Minibinder design against an alphaproteobacterial DUF4440 protein

The starting design was a 73-residue minibinder with three helices, set against a DUF4440 domain-containing protein from Alphaproteobacteria. All structures and binding effects described here were computed, not measured.

Target sequence: MPFTVLLLAAALGAAPPATGTPMPTGEALTARIEASDARLFWAAFEGCDAKALPDLLAPDFRMIHDKDGLALPSRDAMIAGVAKNCANRMPGGAHAGYRNRRLLVPGSHRVRAMGDWGALEEGAHVFFEWNARDARWDMVGGAHYMHLWQWMPAEARFRLSQSYSYDHAGAAPYPPASAP

Starting design: SDEEREKFNDQFNKSFAEYVEELRVKYGLPSLKPDEVSSEDFKAFWEAALPEILAQGYTLYIGFSKGLSAAAF

The predicted pose of the binder on its target:
């Protein structure tokens, strides 16, 4: 039997590309998108860490919003807006003592690979604002969203490229309706 | 009107806060104050409490935030 199938080509396919690290897949993809989402909303909300945003946003980032249209036209607009909101919460600012948090609606979150380009994230979330005078969290709204996270092979990270925010209303339906 | 909407929102938020306080005690969470509650405890509490809140008819907030986080996302 002279025809031996050489399997050496399979080992060459495992080598990392010269341009960077392959995108995670399956459960690893979902975990990385969940981590990126958590870091984004901490930075933009309670954590107030505008310095984290340059690493989380793609160069072509923008947000399209059902109430405002092109609400955030650029990466720089997002960074500047968060920095301004964060400065305004400091003593003497226009919104001194303001705190806010975001809750992803349980069961609403989905992550899908978009080939090797990145991932589509979709879900529903609600927003809370701290009322310091009355020492309470006010549930101030909710929305559905889609986020496109671009995989950056050279950096081995996701950057948010597009944010679509829609169905803004009061609290989103909780829990999702179930047929009996 | 704007005035009627603000009055409704104030009444809703007061009733909501009273019910949330009952649930905080029920679930044994020591505090919901921003500097006293971790992100993980905040999430765990609201994920448990929100179904009960919605069952009580707190399904909509006709809300205006100060144009901050909610308006951005």
């Amino acid at each position: 039997m002279p025809f031996t199938v050489l399997l050496l080509a399979a080992a060459l396919g495992a080598a990392p590309p010269a341009t960077g690290t392959p995108m995670p897949t399956g459960e690893a993809l979902t975990a990385r998108i969940e981590a990126s989402d958590a870091r984004l909303f901490w930075a933009a909300f309670e954590g107030c860490d505008a310095k984290a945003l340059p690493d989380l946003l793609a160069p072509d980032f923008r947000m399209i919003h059902d109430k405002d249209g092109l609400a955030l036209p650029s990466r720089d607009a997002m960074i500047a807006g968060v920095a301004k909101n964060c400065a305004n919460r400091m003593p003497g600012g226009a919104h001194a003592g303001y705190r806010n948090r975001r809750l992803l609606v349980p069961g609403s979150h989905r992550v899908r690979a978009m080939g090797d380009w990145g991932a589509l994230e979709e879900g529903a979330h609600v927003f809370f604002e701290w009322n310091a005078r009355d020492a309470r969290w006010d549930m101030v709204g909710g929305a559905h969203y889609m986020h496109l996270w671009q995989w950056m092979p050279a950096e081995a990270r996701f950057r948010l490229s597009q944010s679509y925010s829609y169905d803004h209303a009061g609290a989103a339906p909780y829990p999702p309706a179930s047929a009996p | 009107s704007d005035e009627e909407r603000e009055k409704f929102n104030d009444q809703f938020n007061k009733s909501f806060a009273e019910y949330v306080e009952e649930l905080r005690v029920k679930y044994g969470l020591p505090s919901l104050k921003p500097d006293e509650v971790s992100s993980e405890d905040f999430k765990a509490f609201w994920e448990a409490a929100l179904p009960e809140i919605l069952a009580q008819g707190y399904t909509l907030y006709i809300g205006f935030s100060k144009g901050l986080s909610a308006a951005a996302f």

The binder's first helix lay along target residues R136, D138 and M139, and the following loop formed a salt bridge from D35 to target R99. In the second helix, F42 and W46 met target F128. The binder's terminal F73 sat among target F41, F45, M63, M78 and F127.

The first candidate, K33D+A72L+F73L, was predicted to engage the target far less tightly than the starting design. No reliable pose emerged. K33 had rested on target W130 and A72 had grazed target M63 and H65. Leucine may have filled F73's aromatic pocket poorly, though the mutations were not separated.

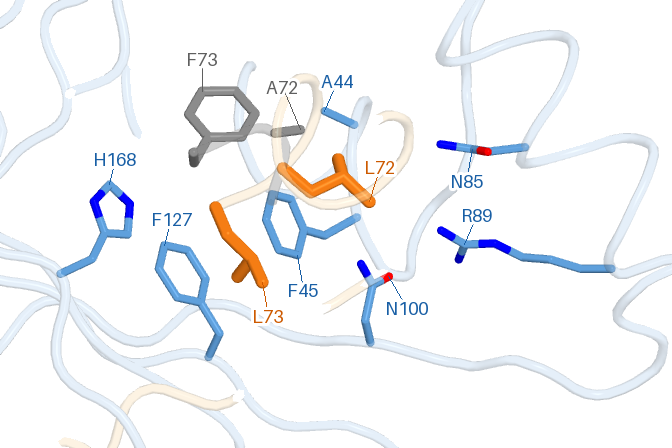
F73L and A72L near target F45, F127 and H168, with old side chains gray, new ones orange and target residues blue. Throughout, dashed lines are the polar contacts of just the one model drawn; the text goes by what most predictions agree on, which may be fewer bonds.

K33F+K43I+S65G performed far worse than the starting design in the prediction. Its placement was uncertain. The lysines had leaned on target W130 and L103, perhaps through long, flexible chains that bulkier hydrophobic groups could not mimic.

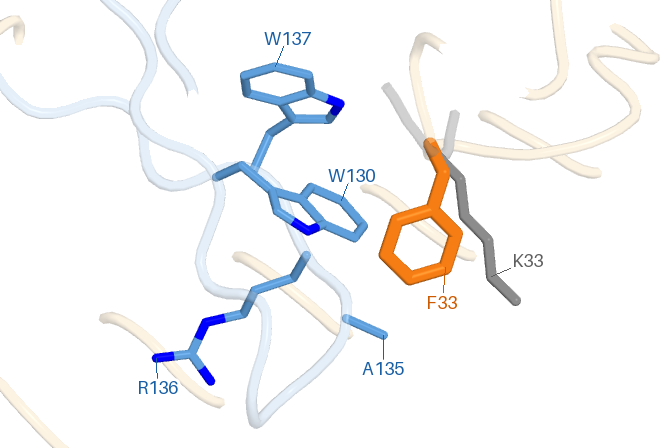
K33F beside target W130 and W137.

V37Y+T59L shifted predicted binding unfavorably. The model could not settle on a pose. V37 had hydrogen-bonded to target R101 through its backbone and T59 had only brushed target A171, so the contacts offered no clear explanation.

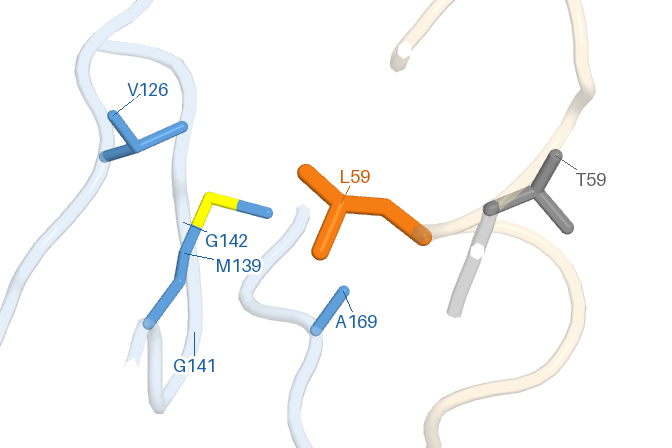
T59L near target V126, M139 and A169.

The binder bearing L32K+F73Y was expected to bind less tightly than the starting design. Y73 stayed in the pocket and hydrogen-bonded to target H147, but K32 lost the backbone hydrogen bond to target W137. The pose moved, trading contacts with target R136 and W130 for others. The added hydrogen bond apparently did not offset the other changes.

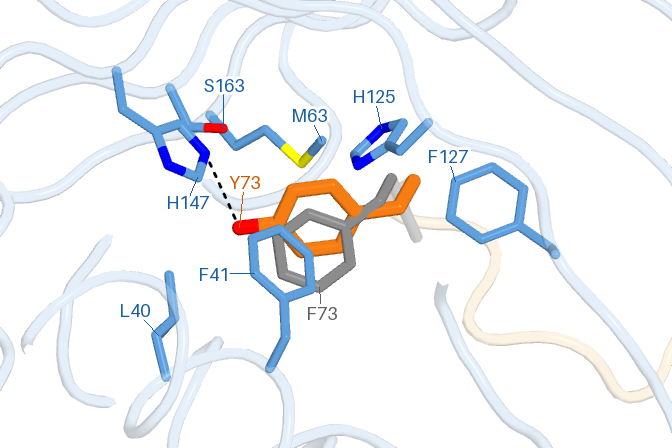
F73Y among target F41, H125, F127 and H147.

E47M+F73H fared far worse in the computation. It had no dependable pose. E47 had touched target P106, and the smaller, more polar histidine plausibly suited F73's hydrophobic surroundings poorly.

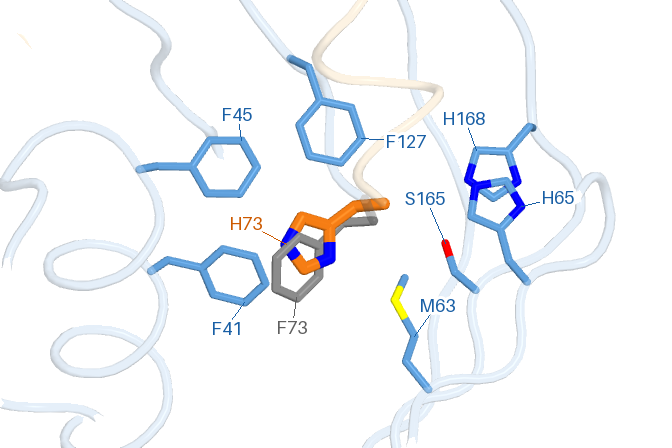
F73H among target F41, F45, M63 and F127.

V37E+F42W+L54M moved modelled binding sharply for the worse. The complex was left unresolved. F42 had fitted among target R101, F128 and W137, where tryptophan may have been too large. V37E also put charge into the loop bonded to target R101, while L54 had scarcely reached the target.

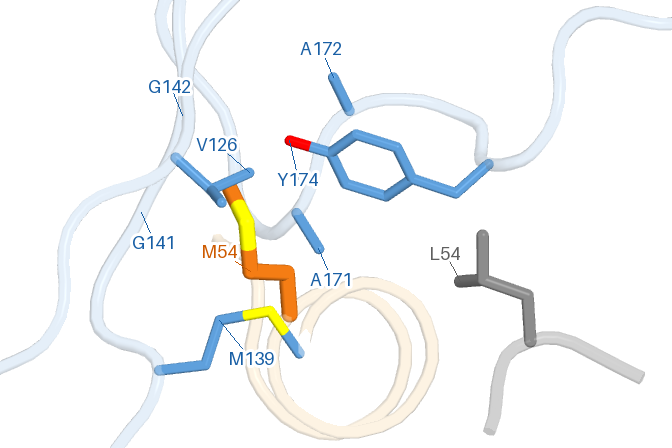
L54M near target A172 and Y174.

With W46F+I62L+F64E, the binder was predicted to engage the target more tightly than the starting design. F46 kept the contact with target F128 and added target L103, suggesting that the smaller ring seated better. Positions 62 and 64, previously without steady partners, now reached target A169 and K67, the latter a plausible match for glutamate's charge. Binder N13 also gained a hydrogen bond to the backbone of target M139. Credit could not be divided, and all three mutations were carried forward in the best design so far.

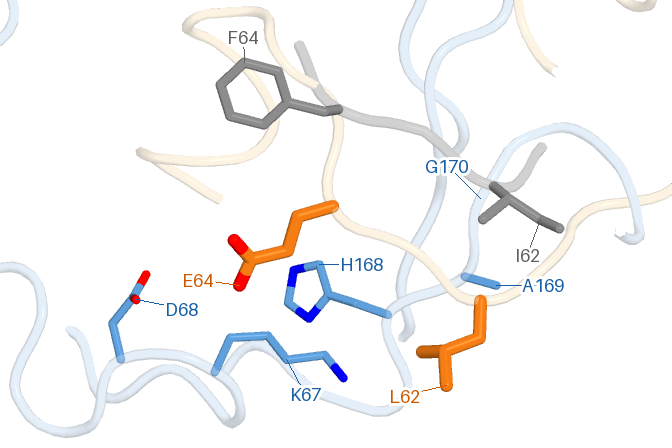
I62L and F64E near target K67 and A169.

Q11K+D35E+T59V performed far worse in the prediction than the best design so far. No trustworthy pose was found. D35 had paired with target R99, whereas Q11 had no steady partner and T59 only skimmed target G170 and A171. These contacts did not identify a cause.

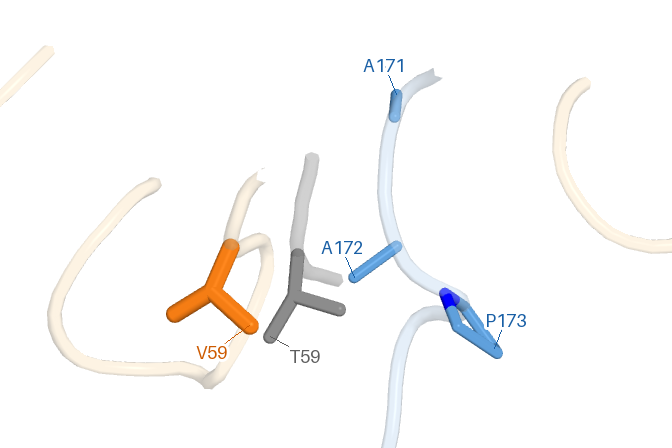
T59V beside target A171, A172 and P173.

D35E+A48E shifted predicted binding strongly in the binder's favor. E35 exchanged the salt bridge for a backbone hydrogen bond to target R99 and lay against target W130, while position 48 still had no steady contact. The pose shifted: binder E6 paired with target R136, and R5 and N9 met target M139 and D138. N13 lost its contacts with those last two residues, but binder D10 escaped the like charge of target D134. Better charge matching may explain the gain. Both mutations were kept in the new best design so far. Since D35E also appeared in the preceding candidate, its accompanying mutations evidently mattered.

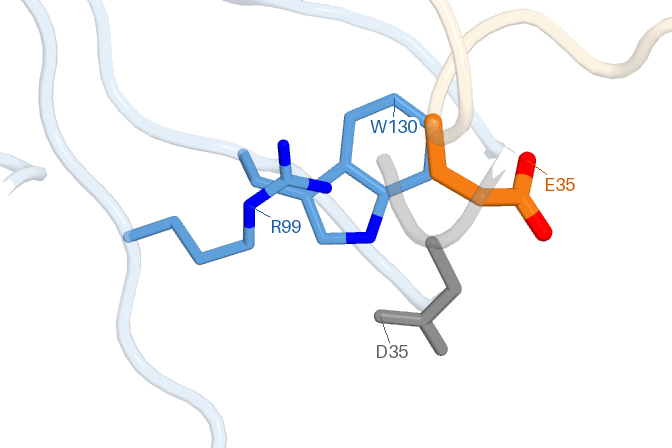
D35E beside target R99 and W130.

The binder carrying E35T+S39V was expected to hold the target far less tightly than the best design so far. Its pose was indeterminate. Short, branched threonine may have failed to reach target W130 as E35 had, and valine removed a hydroxyl near target E46 and R101.

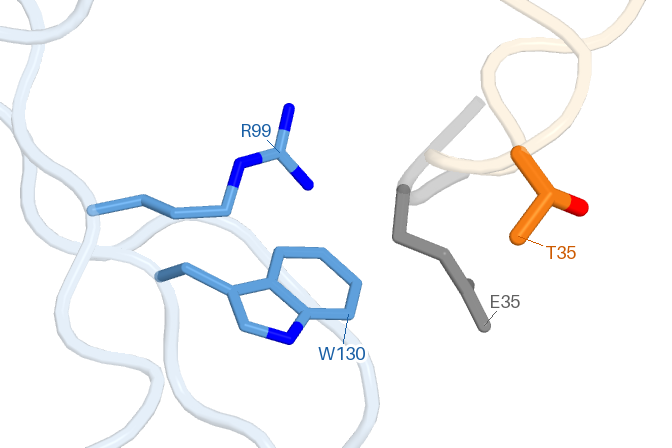
E35T beside target R99 and W130.

F8L+L60N+F73N did far worse in the modelling. It yielded no credible pose. F8 had covered target M139, L60 had lain against target V126 and M139, and F73 had filled its pocket. Shrinking one hydrophobic side chain and making the others polar probably weakened these contacts.

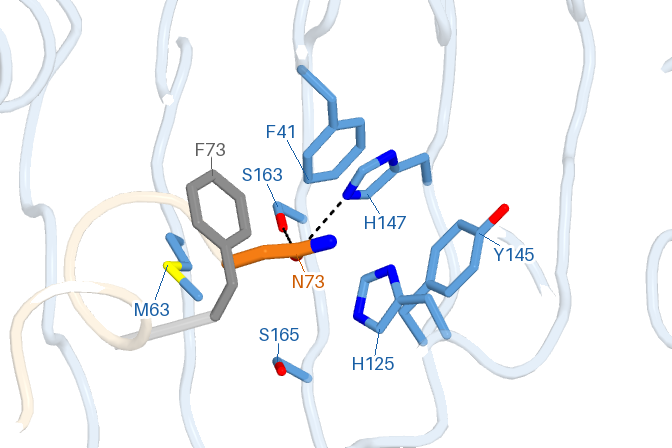
F73N among target F41, M63, H125 and H147.

F16L+P34N+S39F brought a large unfavorable shift in computed binding. The binder could not be placed reliably. F16 and P34 had rested on target W137 and W130, so the loss of their rings may have mattered, as may the added bulk at position 39.

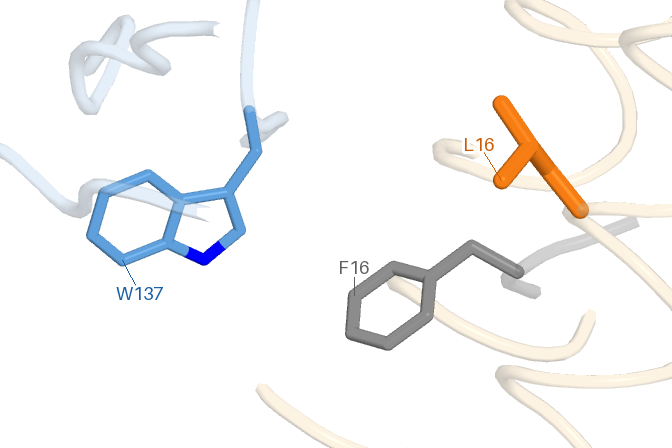
F16L beside target W137.

With F12Y+L50R+S65E, predicted binding was far weaker than for the best design so far. No firm pose resulted. F12 had met target F128, and L50 had met target P106 and Y174, largely nonpolar surfaces that may not welcome a hydroxyl or a charge. S65 had only skirted target V140 to G142.

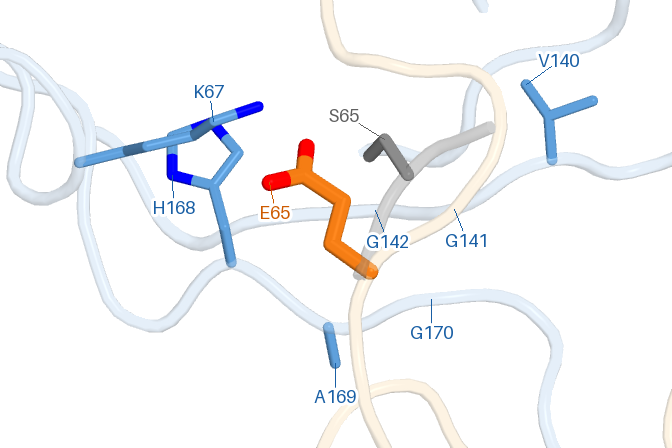
S65E near target K67, V140 and G142.

L50G+L60F+A70P performed far worse in the computation. The docking was ambiguous. Glycine removed the side chain facing target P106 and Y174, phenylalanine enlarged the one against target V126 and M139, and both glycine and proline could have destabilized their helices.

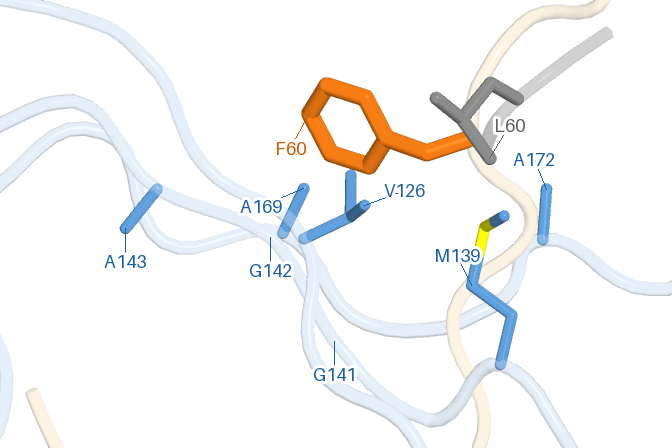
L60F near target V126, M139 and A172.

L60Y+E64S+A70R pushed predicted binding steeply downward. In a shifted pose, Y60 merely grazed target V140 and A171, losing leucine's contacts with target V126 and M139 and its backbone hydrogen bond to target A172. S64 had no steady partner, R70 only brushed target H65, and binder E6 lost its salt bridge to target R136. An ill-fitting ring at position 60 was a plausible cause.

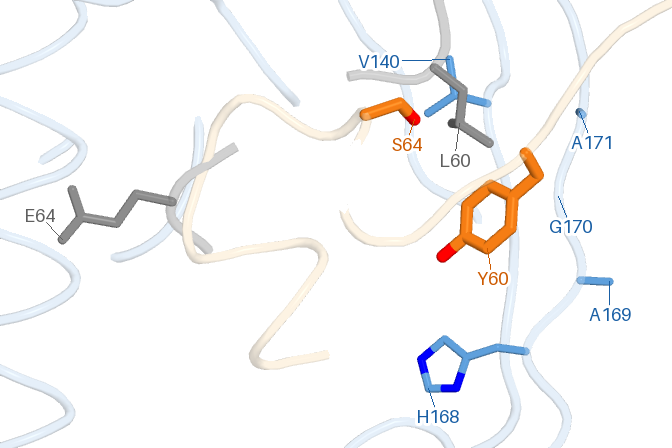
L60Y and E64S near target V140, H168 and A171.

The binder bearing F42I+L60Q was modelled as engaging far less tightly than the best design so far. Its position remained unclear. Isoleucine removed the ring lodged among target R101, L103, F128 and W137, and glutamine brought polarity to target V126 and M139. Either could have undermined the fit.

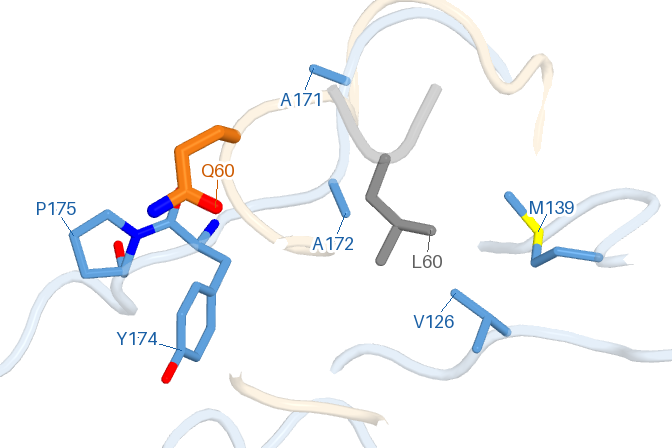
L60Q near target V126, M139 and A172.

F42H+L54F+S69T came out far worse in the prediction. No convincing pose formed. Histidine made the F42 site more polar, phenylalanine added bulk beside target Y174, and threonine's methyl may have disturbed S69's hydrogen bond to target N100.

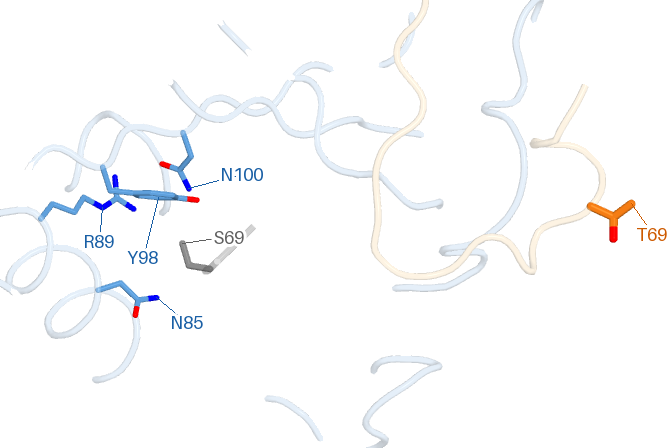
S69T near target Y98 and N100.

The best design overall combined W46F+I62L+F64E with D35E+A48E. It had a confidently modelled interface and was predicted to bind far better than the start.

Final design: SDEEREKFNDQFNKSFAEYVEELRVKYGLPSLKPEEVSSEDFKAFFEEALPEILAQGYTLYLGESKGLSAAAF

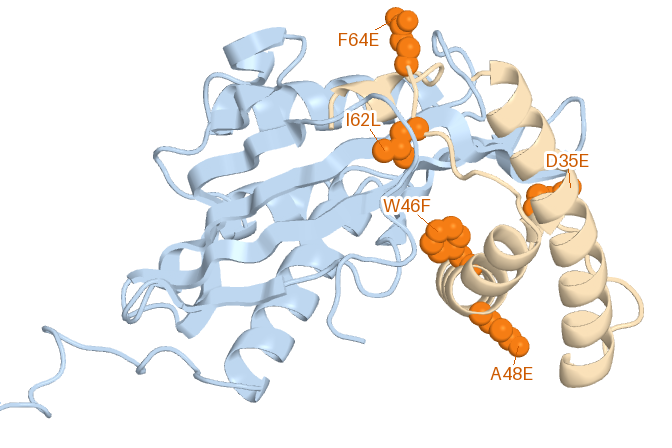
The final complex, with the target pale blue, the binder pale orange and side chains that differ from the start as orange spheres.

Because mutations always came in groups, preferences at single positions remained inferences. The predictions favored hydrophobic anchors of the right size: binder F73 in the pocket around target F41, F45 and F127, F42 and F46 over target L103 and F128, L50 against target P106 and Y174, and L60 against target V126 and M139. Binder F8, F12 and F16 added aromatic cover for target M139, F128 and W137. Among polar contacts, the favored design placed acidic E6 and D10 by target R136, E35 along target W130 and S69 by target N100, with backbone hydrogen bonds from binder L60 and L62 to target A172 and G170.

The predictions argued against replacing F42, L50, L60 or F73, since every candidate that did so lost ground, whether the new residue was larger, smaller or more polar. They also favored keeping binder acids away from target D134, and improved when mutations refined the fit around those anchors.